Target, a bacterial hemoglobin-like protein: MQTLYDQLGGEQKVRELADAFYDVMDTNERAKTIRALHPKNLDASREKFFMFLSGWLGGPPLYVNHFGHPRLRARHLPFPIGEKERDEWMLCMREAMNRVGLNDLVKAQLEGAFFRTADFMRNQG

Starting design, a 73-residue minibinder: SEEEEERILREFYERYPQLRFLYEGYLKPGLTPEERREVIREMARLIREGAGLDDAFRLFERVKERLRRRAAQ

In silico complex, binder last:
Amino acid sequence: MQTLYDQLGGEQKVRELADAFYDVMDTNERAKTIRALHPKNLDASREKFFMFLSGWLGGPPLYVNHFGHPRLRARHLPFPIGEKERDEWMLCMREAMNRVGLNDLVKAQLEGAFFRTADFMRNQG
Amino acid sequence: SEEEEERILREFYERYPQLRFLYEGYLKPGLTPEERREVIREMARLIREGAGLDDAFRLFERVKERLRRRAAQ
Repeated sequence: MQTLYDQLGGEQKVRELADAFYDVMDTNERAKTIRALHPKNLDASREKFFMFLSGWLGGPPLYVNHFGHPRLRARHLPFPIGEKERDEWMLCMREAMNRVGLNDLVKAQLEGAFFRTADFMRNQG
Repeated sequence: SEEEEERILREFYERYPQLRFLYEGYLKPGLTPEERREVIREMARLIREGAGLDDAFRLFERVKERLRRRAAQ
């Protein structure tokens, strides 16, 4: 069975997606709320997100292999994560998918799964 | 058994790679051992039924809501 990782184009395309995601977050005023939750330098964030996406898409589980399982609930408890932050996250991801040129069928499949994941992380409301 | 539970988790993550971080990093730390066994039984059921990702997310949302309600009490 072909994974979403393979359908996207493997490691190179997933790196492009992770980089585009943070490029959008770093430059788009409509994402300023979630941008403020990140350090000034986004290099580590880019690499960690690439590693996370690899496993999330069914590719090599790079994040877990490198860092173990993250403490996601505890890590996000100090920060208010509500519908606004979810929507800004999705704005960045949708634009990133457009920039890296994913075909429409793959984009539609990923958008739903990304929304469910981003919405799961809410701790407000 | 513990070995059977590990096998179910491995199969679940192969089928639903999107959910590995959410279980291991979010749900599991807040659950008692008995609750973890209950969730793993539900995972096995979803695998047997050939359930889609939406059904697996609905399971996880129910577990998250249980944790949220417990914290609010």

The site is mostly helical. The binder's helix 2 lies against target W56 and a largely hydrophobic patch that includes F52, Y63, V64 and P70. Helix 4 meets target R116 and T117, and both helices pack on target F120. All structures and effects on binding described here are computed, not measured in a laboratory. Mutations always refer to the binder, and each variant is compared with the parent sequence, the best design up to that point.

## Variant 1

Y26E replaces a helix 2 ring that packs on target L72, R73, F120 and M121. In helix 4, F57Q removes a ring lying on target R116 and T117, and R58L changes a residue with no stable contact. Predicted affinity falls sharply, and no reliable binding arrangement emerges. Making both aromatic positions polar at once probably sacrifices too much packing.

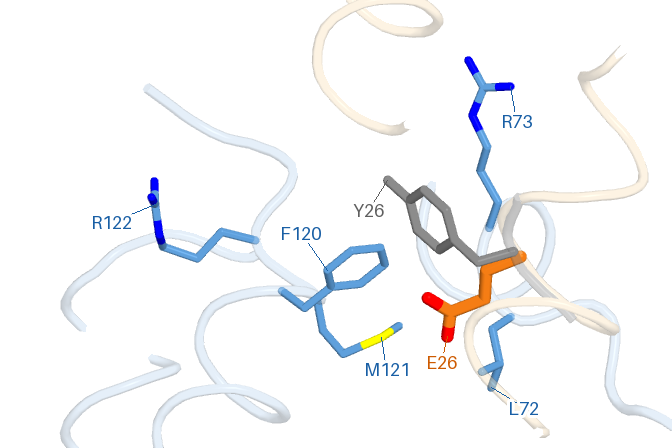
Y26E, overlaid on the parent's pose near target L72, R73, F120 and M121, with the old side chain gray, the new one orange and target residues blue. Throughout, dashed lines are the polar contacts of just the one model drawn; the description keeps to bonds found in a majority of the models.

## Variant 2

F21D, G25D and E61D introduce aspartates. F21 packs on target F52, Y63, V64 and P70; G25 makes a backbone hydrogen bond with target L72; E61 touches target F120 but lies near the like-charged D119. The predicted verdict on binding is little change. D21 now touches target L72, D25 packs on R71 and hydrogen-bonds to the L72 backbone, and D61 forms a salt bridge with R116. Better charge pairing may offset the lost ring.

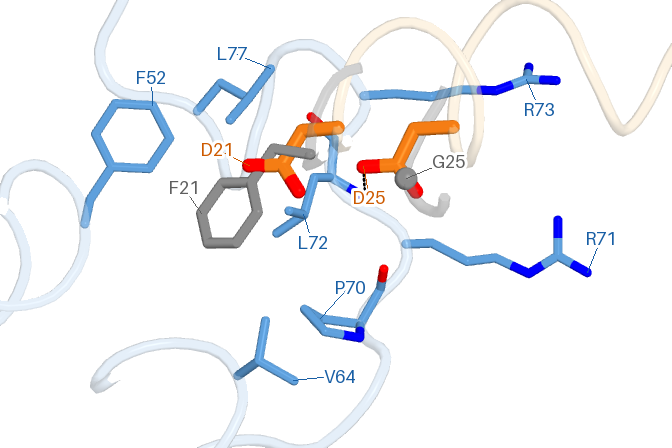
F21D and G25D near target F52, V64, R71 and L72.

## Variant 3

F21E, G25A and F57L alter the ring on the hydrophobic patch, the glycine bonded to target L72 and the ring on target R116 and T117. With these included, the binder is expected to underperform the parent sequence. The binder shifts: E21 pairs with target R73, A25 touches A74, and L57 keeps only R116. Binder Y26 loses target L72 and F120, so the new salt bridge apparently fails to repay the lost packing.

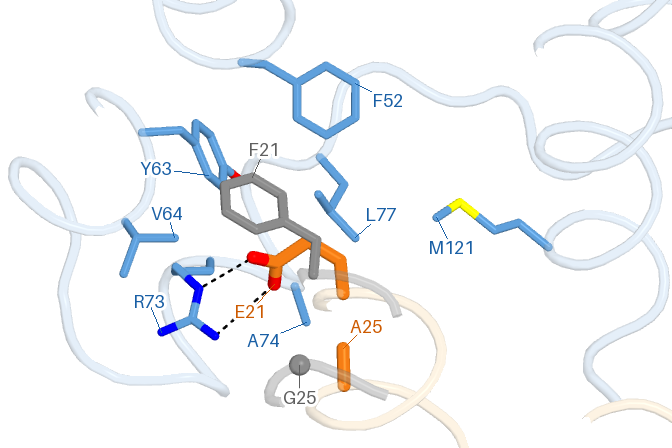
F21E and G25A near target F52, R73, A74 and L77.

## Variant 4

Y26F removes the hydroxyl from the ring beside target F120 and M121, F57D puts an acid where a ring meets target R116 and T117, and E61Q neutralizes the charge near target D119. Together they are a large predicted setback, leaving no dependable model of the complex. Lost packing at position 57 is one plausible cause.

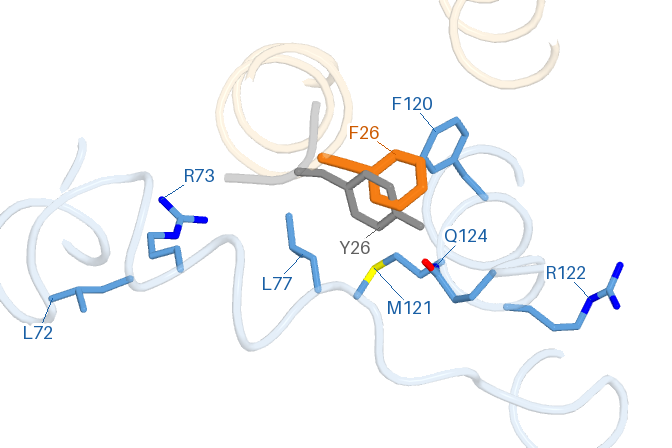
Y26F near target L72, R73, F120 and M121.

## Variant 5

Y26F now accompanies L53V, at a residue grazing target A113, and E61D, which shortens the acid near target D119. Modelled binding is severely impaired, with no trustworthy pose. All three changes are conservative, and the parent's contacts do not explain so large a loss.

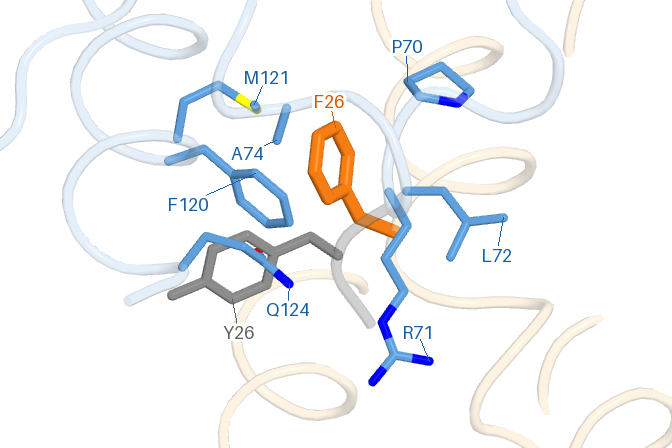
Y26F near target L72, A74, F120 and M121.

## Variant 6

F21I and Y26N replace the helix 2 rings that meet the hydrophobic patch and target L72, R73, F120 and M121. Predicted affinity stays level. I21 retains target F52, Y63 and V64 and adds L72, while N26 hydrogen-bonds to the L72 backbone. A branched aliphatic side chain seems able to serve the patch, and the hydrogen bond may compensate for the missing tyrosine.

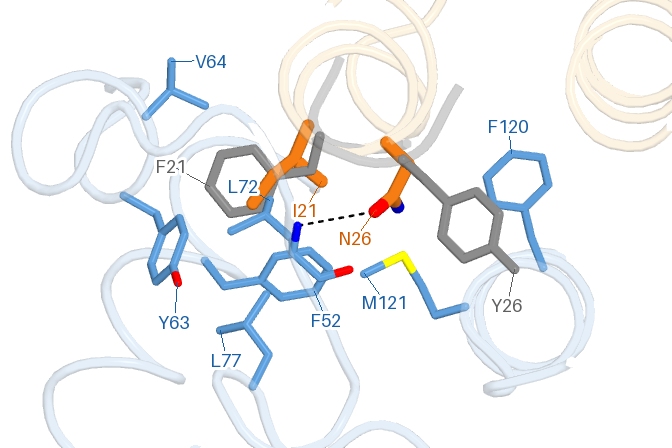
F21I and Y26N near target F52, Y63, V64 and L72.

## Variant 7

Q18F enlarges a helix 2 residue on target W56, Y26H changes the ring on target F120 and M121, and D54E lengthens the acid paired with target R116. The computed verdict is that binding holds steady. F18 reaches target L4, L110 and A113 as well as W56, H26 keeps F120 and M121 and hydrogen-bonds to Q124, and E54 preserves the salt bridge. Binder P17 loses target G58, which may offset part of the added packing.

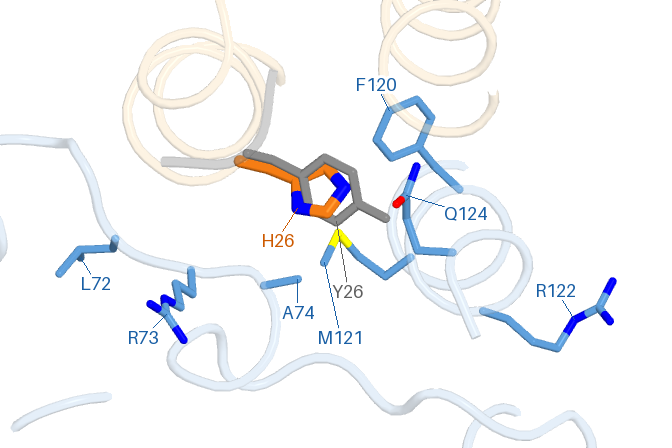
Y26H near target A74, F120, M121 and Q124.

## Variant 8

P17K and E24I change helix 2 residues resting on target G58 and H69, respectively. Carrying both, the binder is predicted to fall far behind the parent sequence, and it cannot be placed with confidence. The compact, rigid proline may suit the approach to target G58, although neither mutation is tested alone.

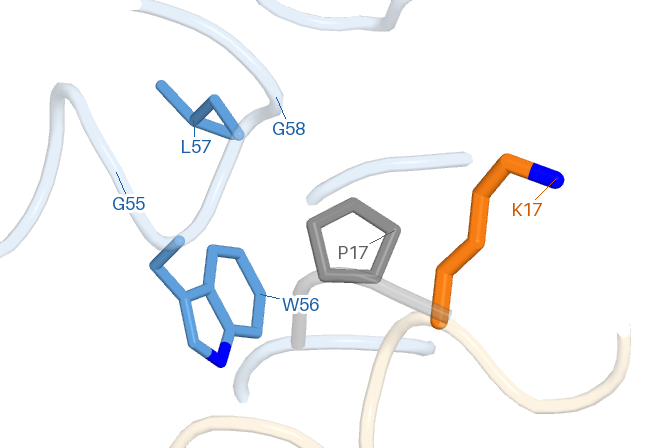
P17K near target W56, L57 and G58.

## Variant 9

L22R replaces a helix 2 leucine packed on target F120, and Y26H again changes the ring beside it. The pair is a major setback for predicted binding and yields no credible pose. Since H26 is tolerated in variant 7, suspicion falls on R22, which brings a charge to a hydrophobic contact.

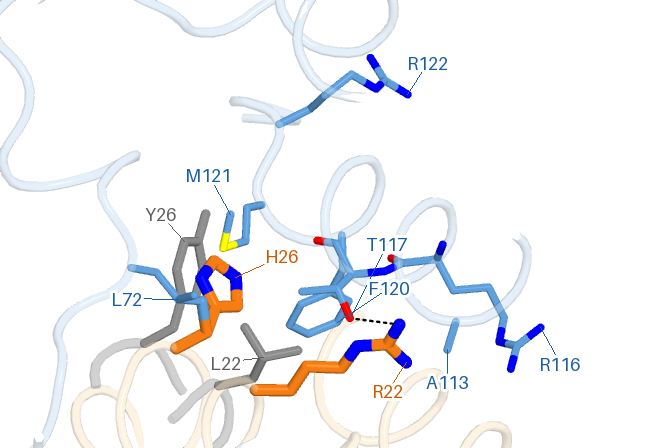
L22R and Y26H near target T117, F120 and M121.

## Variant 10

F21M puts a flexible chain in place of the ring on the hydrophobic patch, and L27Y enlarges a leucine on target F120. Binding is greatly impaired in the prediction, and the arrangement is uncertain. Position 21 has accepted quite different residues, so crowding by Y27 is a reasonable but unproven explanation.

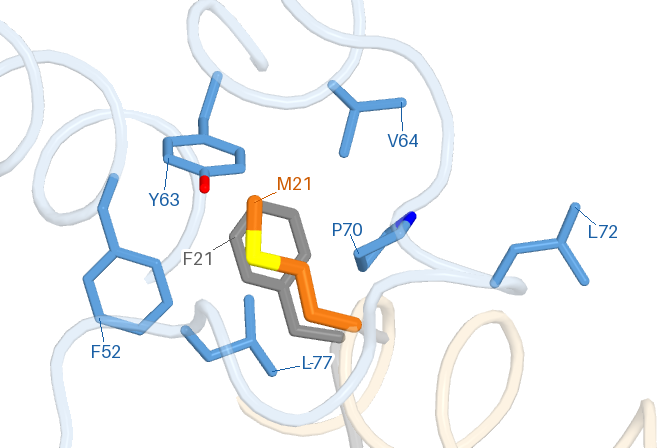
F21M near target F52, Y63, V64 and P70.

## Variant 11

F21K places a positive charge at the hydrophobic patch. K64H replaces a helix 4 lysine that packs on target F120 and hydrogen-bonds to the backbone of target F120 and R122. Predicted affinity drops steeply, with no convincing complex. Histidine may be too short for those bonds, and K21 may be unwelcome near target R73.

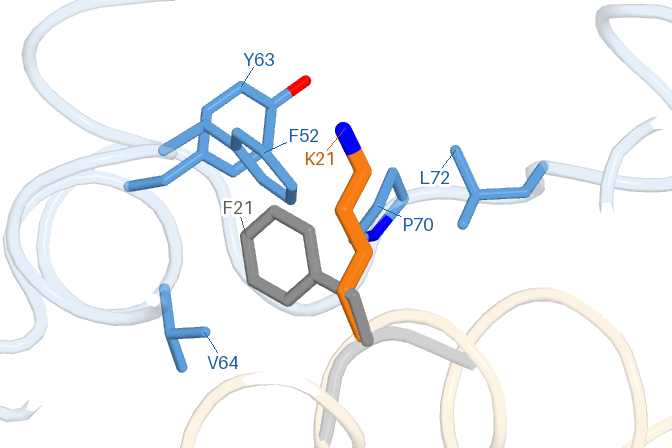
F21K, overlaid on the parent's pose near target F52, Y63, V64 and P70.

## Variant 12

R20V changes a helix 2 residue that brushes target P61, V64 and H69. R58M replaces an arginine without a lasting contact, and E61M the acid near target D119 and F120. The modelled verdict is much weaker binding, without a reliable pose. These modest contacts offer no clear explanation.

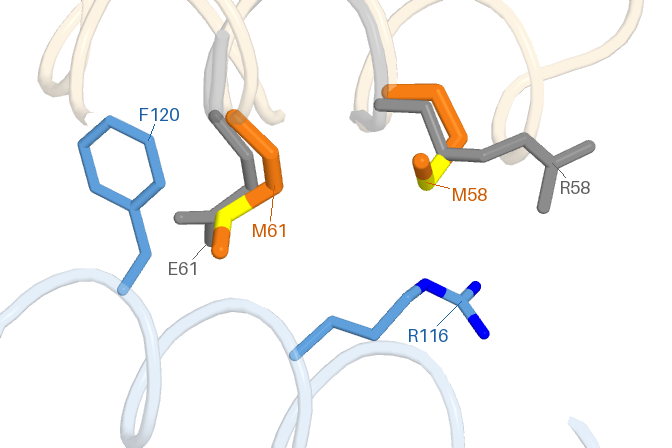
R58M and E61M near target R116 and F120.

## Variant 13

R20L replaces the arginine at the edge of the hydrophobic patch, and G25D the glycine bonded to target L72. With both included, the binder is expected to outbind the parent sequence. L20 makes no stable contact, while D25 packs on target P70 and R73. Binder Q18 gains a hydrogen bond to the target W56 backbone, and binder E61 pairs with target R116, although binder R58 now lies near that same positive charge. A more negative helix 2 may suit the nearby target arginines. Both mutations are carried forward.

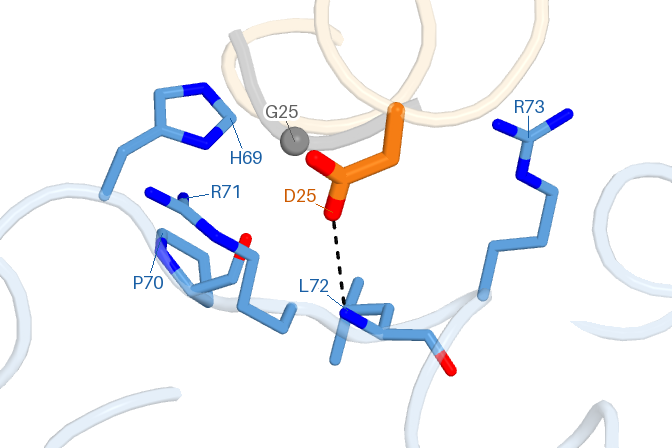
G25D near target P70, R71, L72 and R73.

## Variant 14

In the new parent sequence, F21 packs on target F52 and P70, R58 faces the like-charged target R116, and F60 packs on target F120. The mutations are F21I, R58D and F60M. Together they improve predicted binding. I21 packs on target F52, Y63 and L77, D58 forms a salt bridge with R116, and M60 only grazes F120. Binder E61 gives up R116 and again lies near D119. Turning repulsion into attraction at position 58 is a likely contributor, though it is not isolated. All three mutations join the parent sequence.

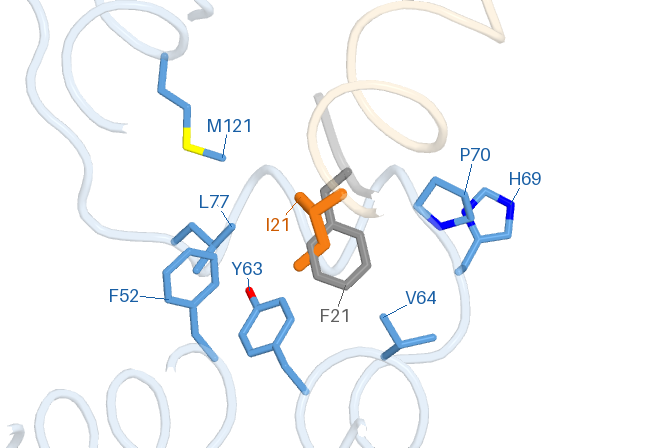
F21I near target F52, Y63, P70 and L77.

## Variant 15

D25I removes an acid that now forms a salt bridge with target R73, E61A removes the charge near target D119, and K64E reverses the lysine bonded to the target F120 backbone. Computed binding is badly impaired, and no dependable pose remains. The likely reason is that isoleucine cannot pair with arginine, and glutamate cannot donate the lysine's hydrogen bond.

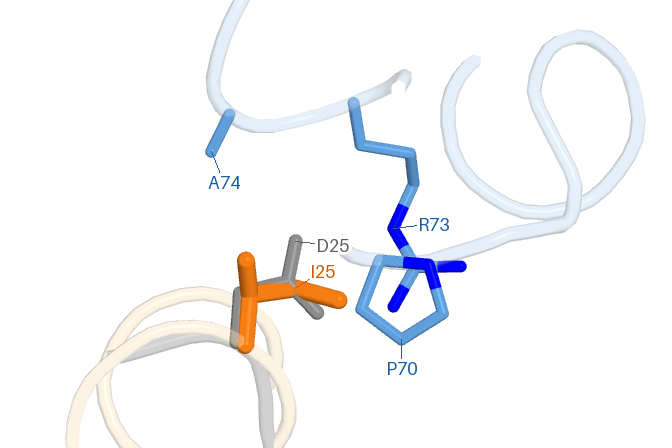
D25I, overlaid on the parent's pose near target P70, R73 and A74.

## Variant 16

I21V shortens the residue on target F52, Y63 and L77, E24V replaces an acid skimming target R73, and F57W enlarges the ring on target R116 and T117. Predicted affinity suffers a large loss. The binder shifts: V21 loses target L77, V24 makes no lasting contact, and W57 trades T117 for F120. Binder P17 leaves target G58, and binder Q18 loses its bond to target W56. The bulkier tryptophan may push the helices out of place.

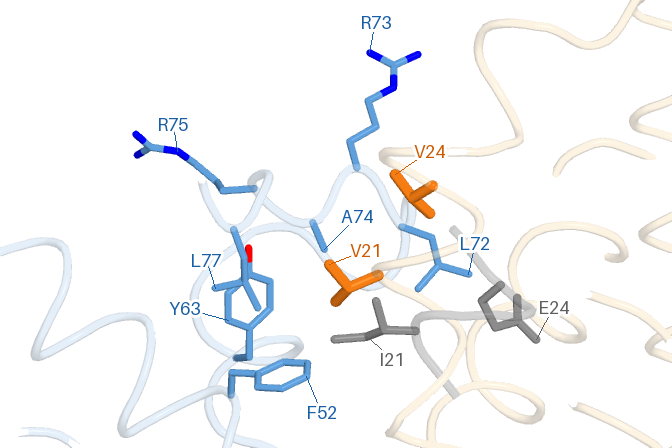
I21V and E24V near target F52, Y63, R73 and L77.

## Variant 17

L53I and M60F change helix 4 residues that only lightly touch target A113 and F120, respectively. The predicted verdict is far weaker binding. I53 has no steady contact and F60 packs on target F120 again, but the binder moves and its Q18 loses the hydrogen bond to target W56. Either mutation might disturb how the helices sit together, at a cost the restored contact cannot cover.

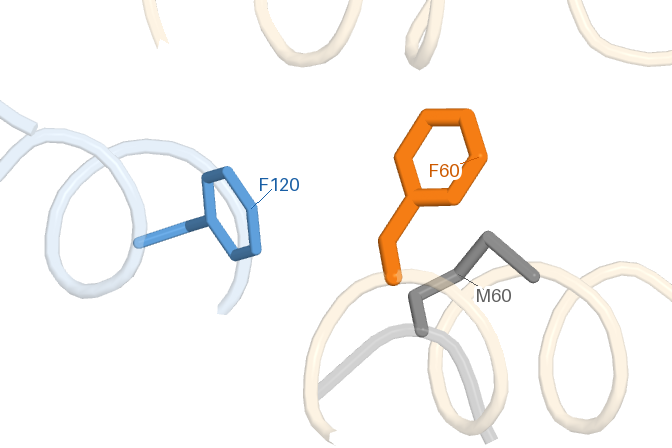
M60F beside target F120.

## Variant 18

L22I and L27I change the branching of two leucines on target F120, of which L22 also touches target M121. With this pair, the binder is expected to bind less well than the parent sequence. Both isoleucines keep those contacts, but binder P17 loses target W56. Branching close to the backbone is less favorable in a helix and may subtly alter the fit.

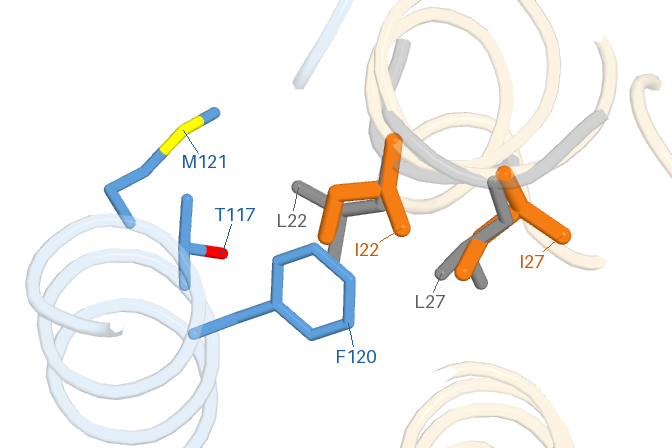
L22I and L27I near target T117, F120 and M121.

## The final design

The best design is variant 14, carrying R20L, F21I, G25D, R58D and F60M. It is predicted to bind far better than the starting design, with a confidently modelled interface.

Final sequence: SEEEEERILREFYERYPQLLILYEDYLKPGLTPEERREVIREMARLIREGAGLDDAFDLMERVKERLRRRAAQ

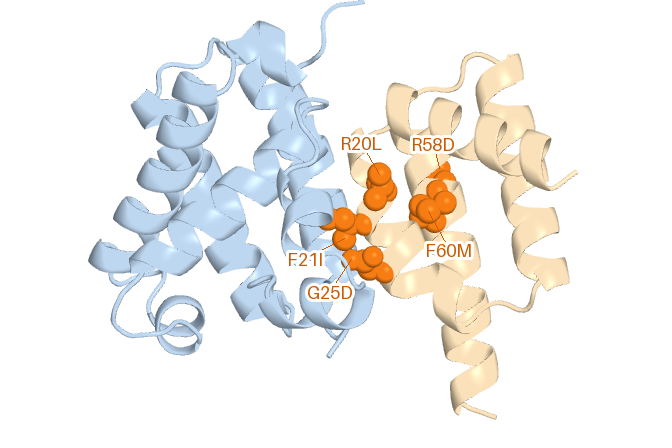
The final complex, with the target pale blue, the binder pale orange and the side chains that differ from the start as orange spheres.

## What the target asks of a binder

The predictions favor hydrophobic packing flanked by acids that meet the target's arginines. On helix 2, binder P17 and Q18 rest against target W56, and isoleucine at 21 suits target F52, Y63 and L77. Binder L22, Y26 and L27 gather around target F120, although histidine or asparagine at 26 is tolerated in some combinations. Binder D25 pairs with target R73.

On helix 4, the predictions favor acids at 54 and 58 for target R116, phenylalanine at 57 to lie on target R116 and T117, and lysine at 64 to reach the target F120 backbone.

They disfavor positive charge at 21 or 22, replacing F57 or K64, and changing the leucines at 22, 27 and 53, even conservatively. Because every variant combines mutations, these preferences are inferences about individual positions.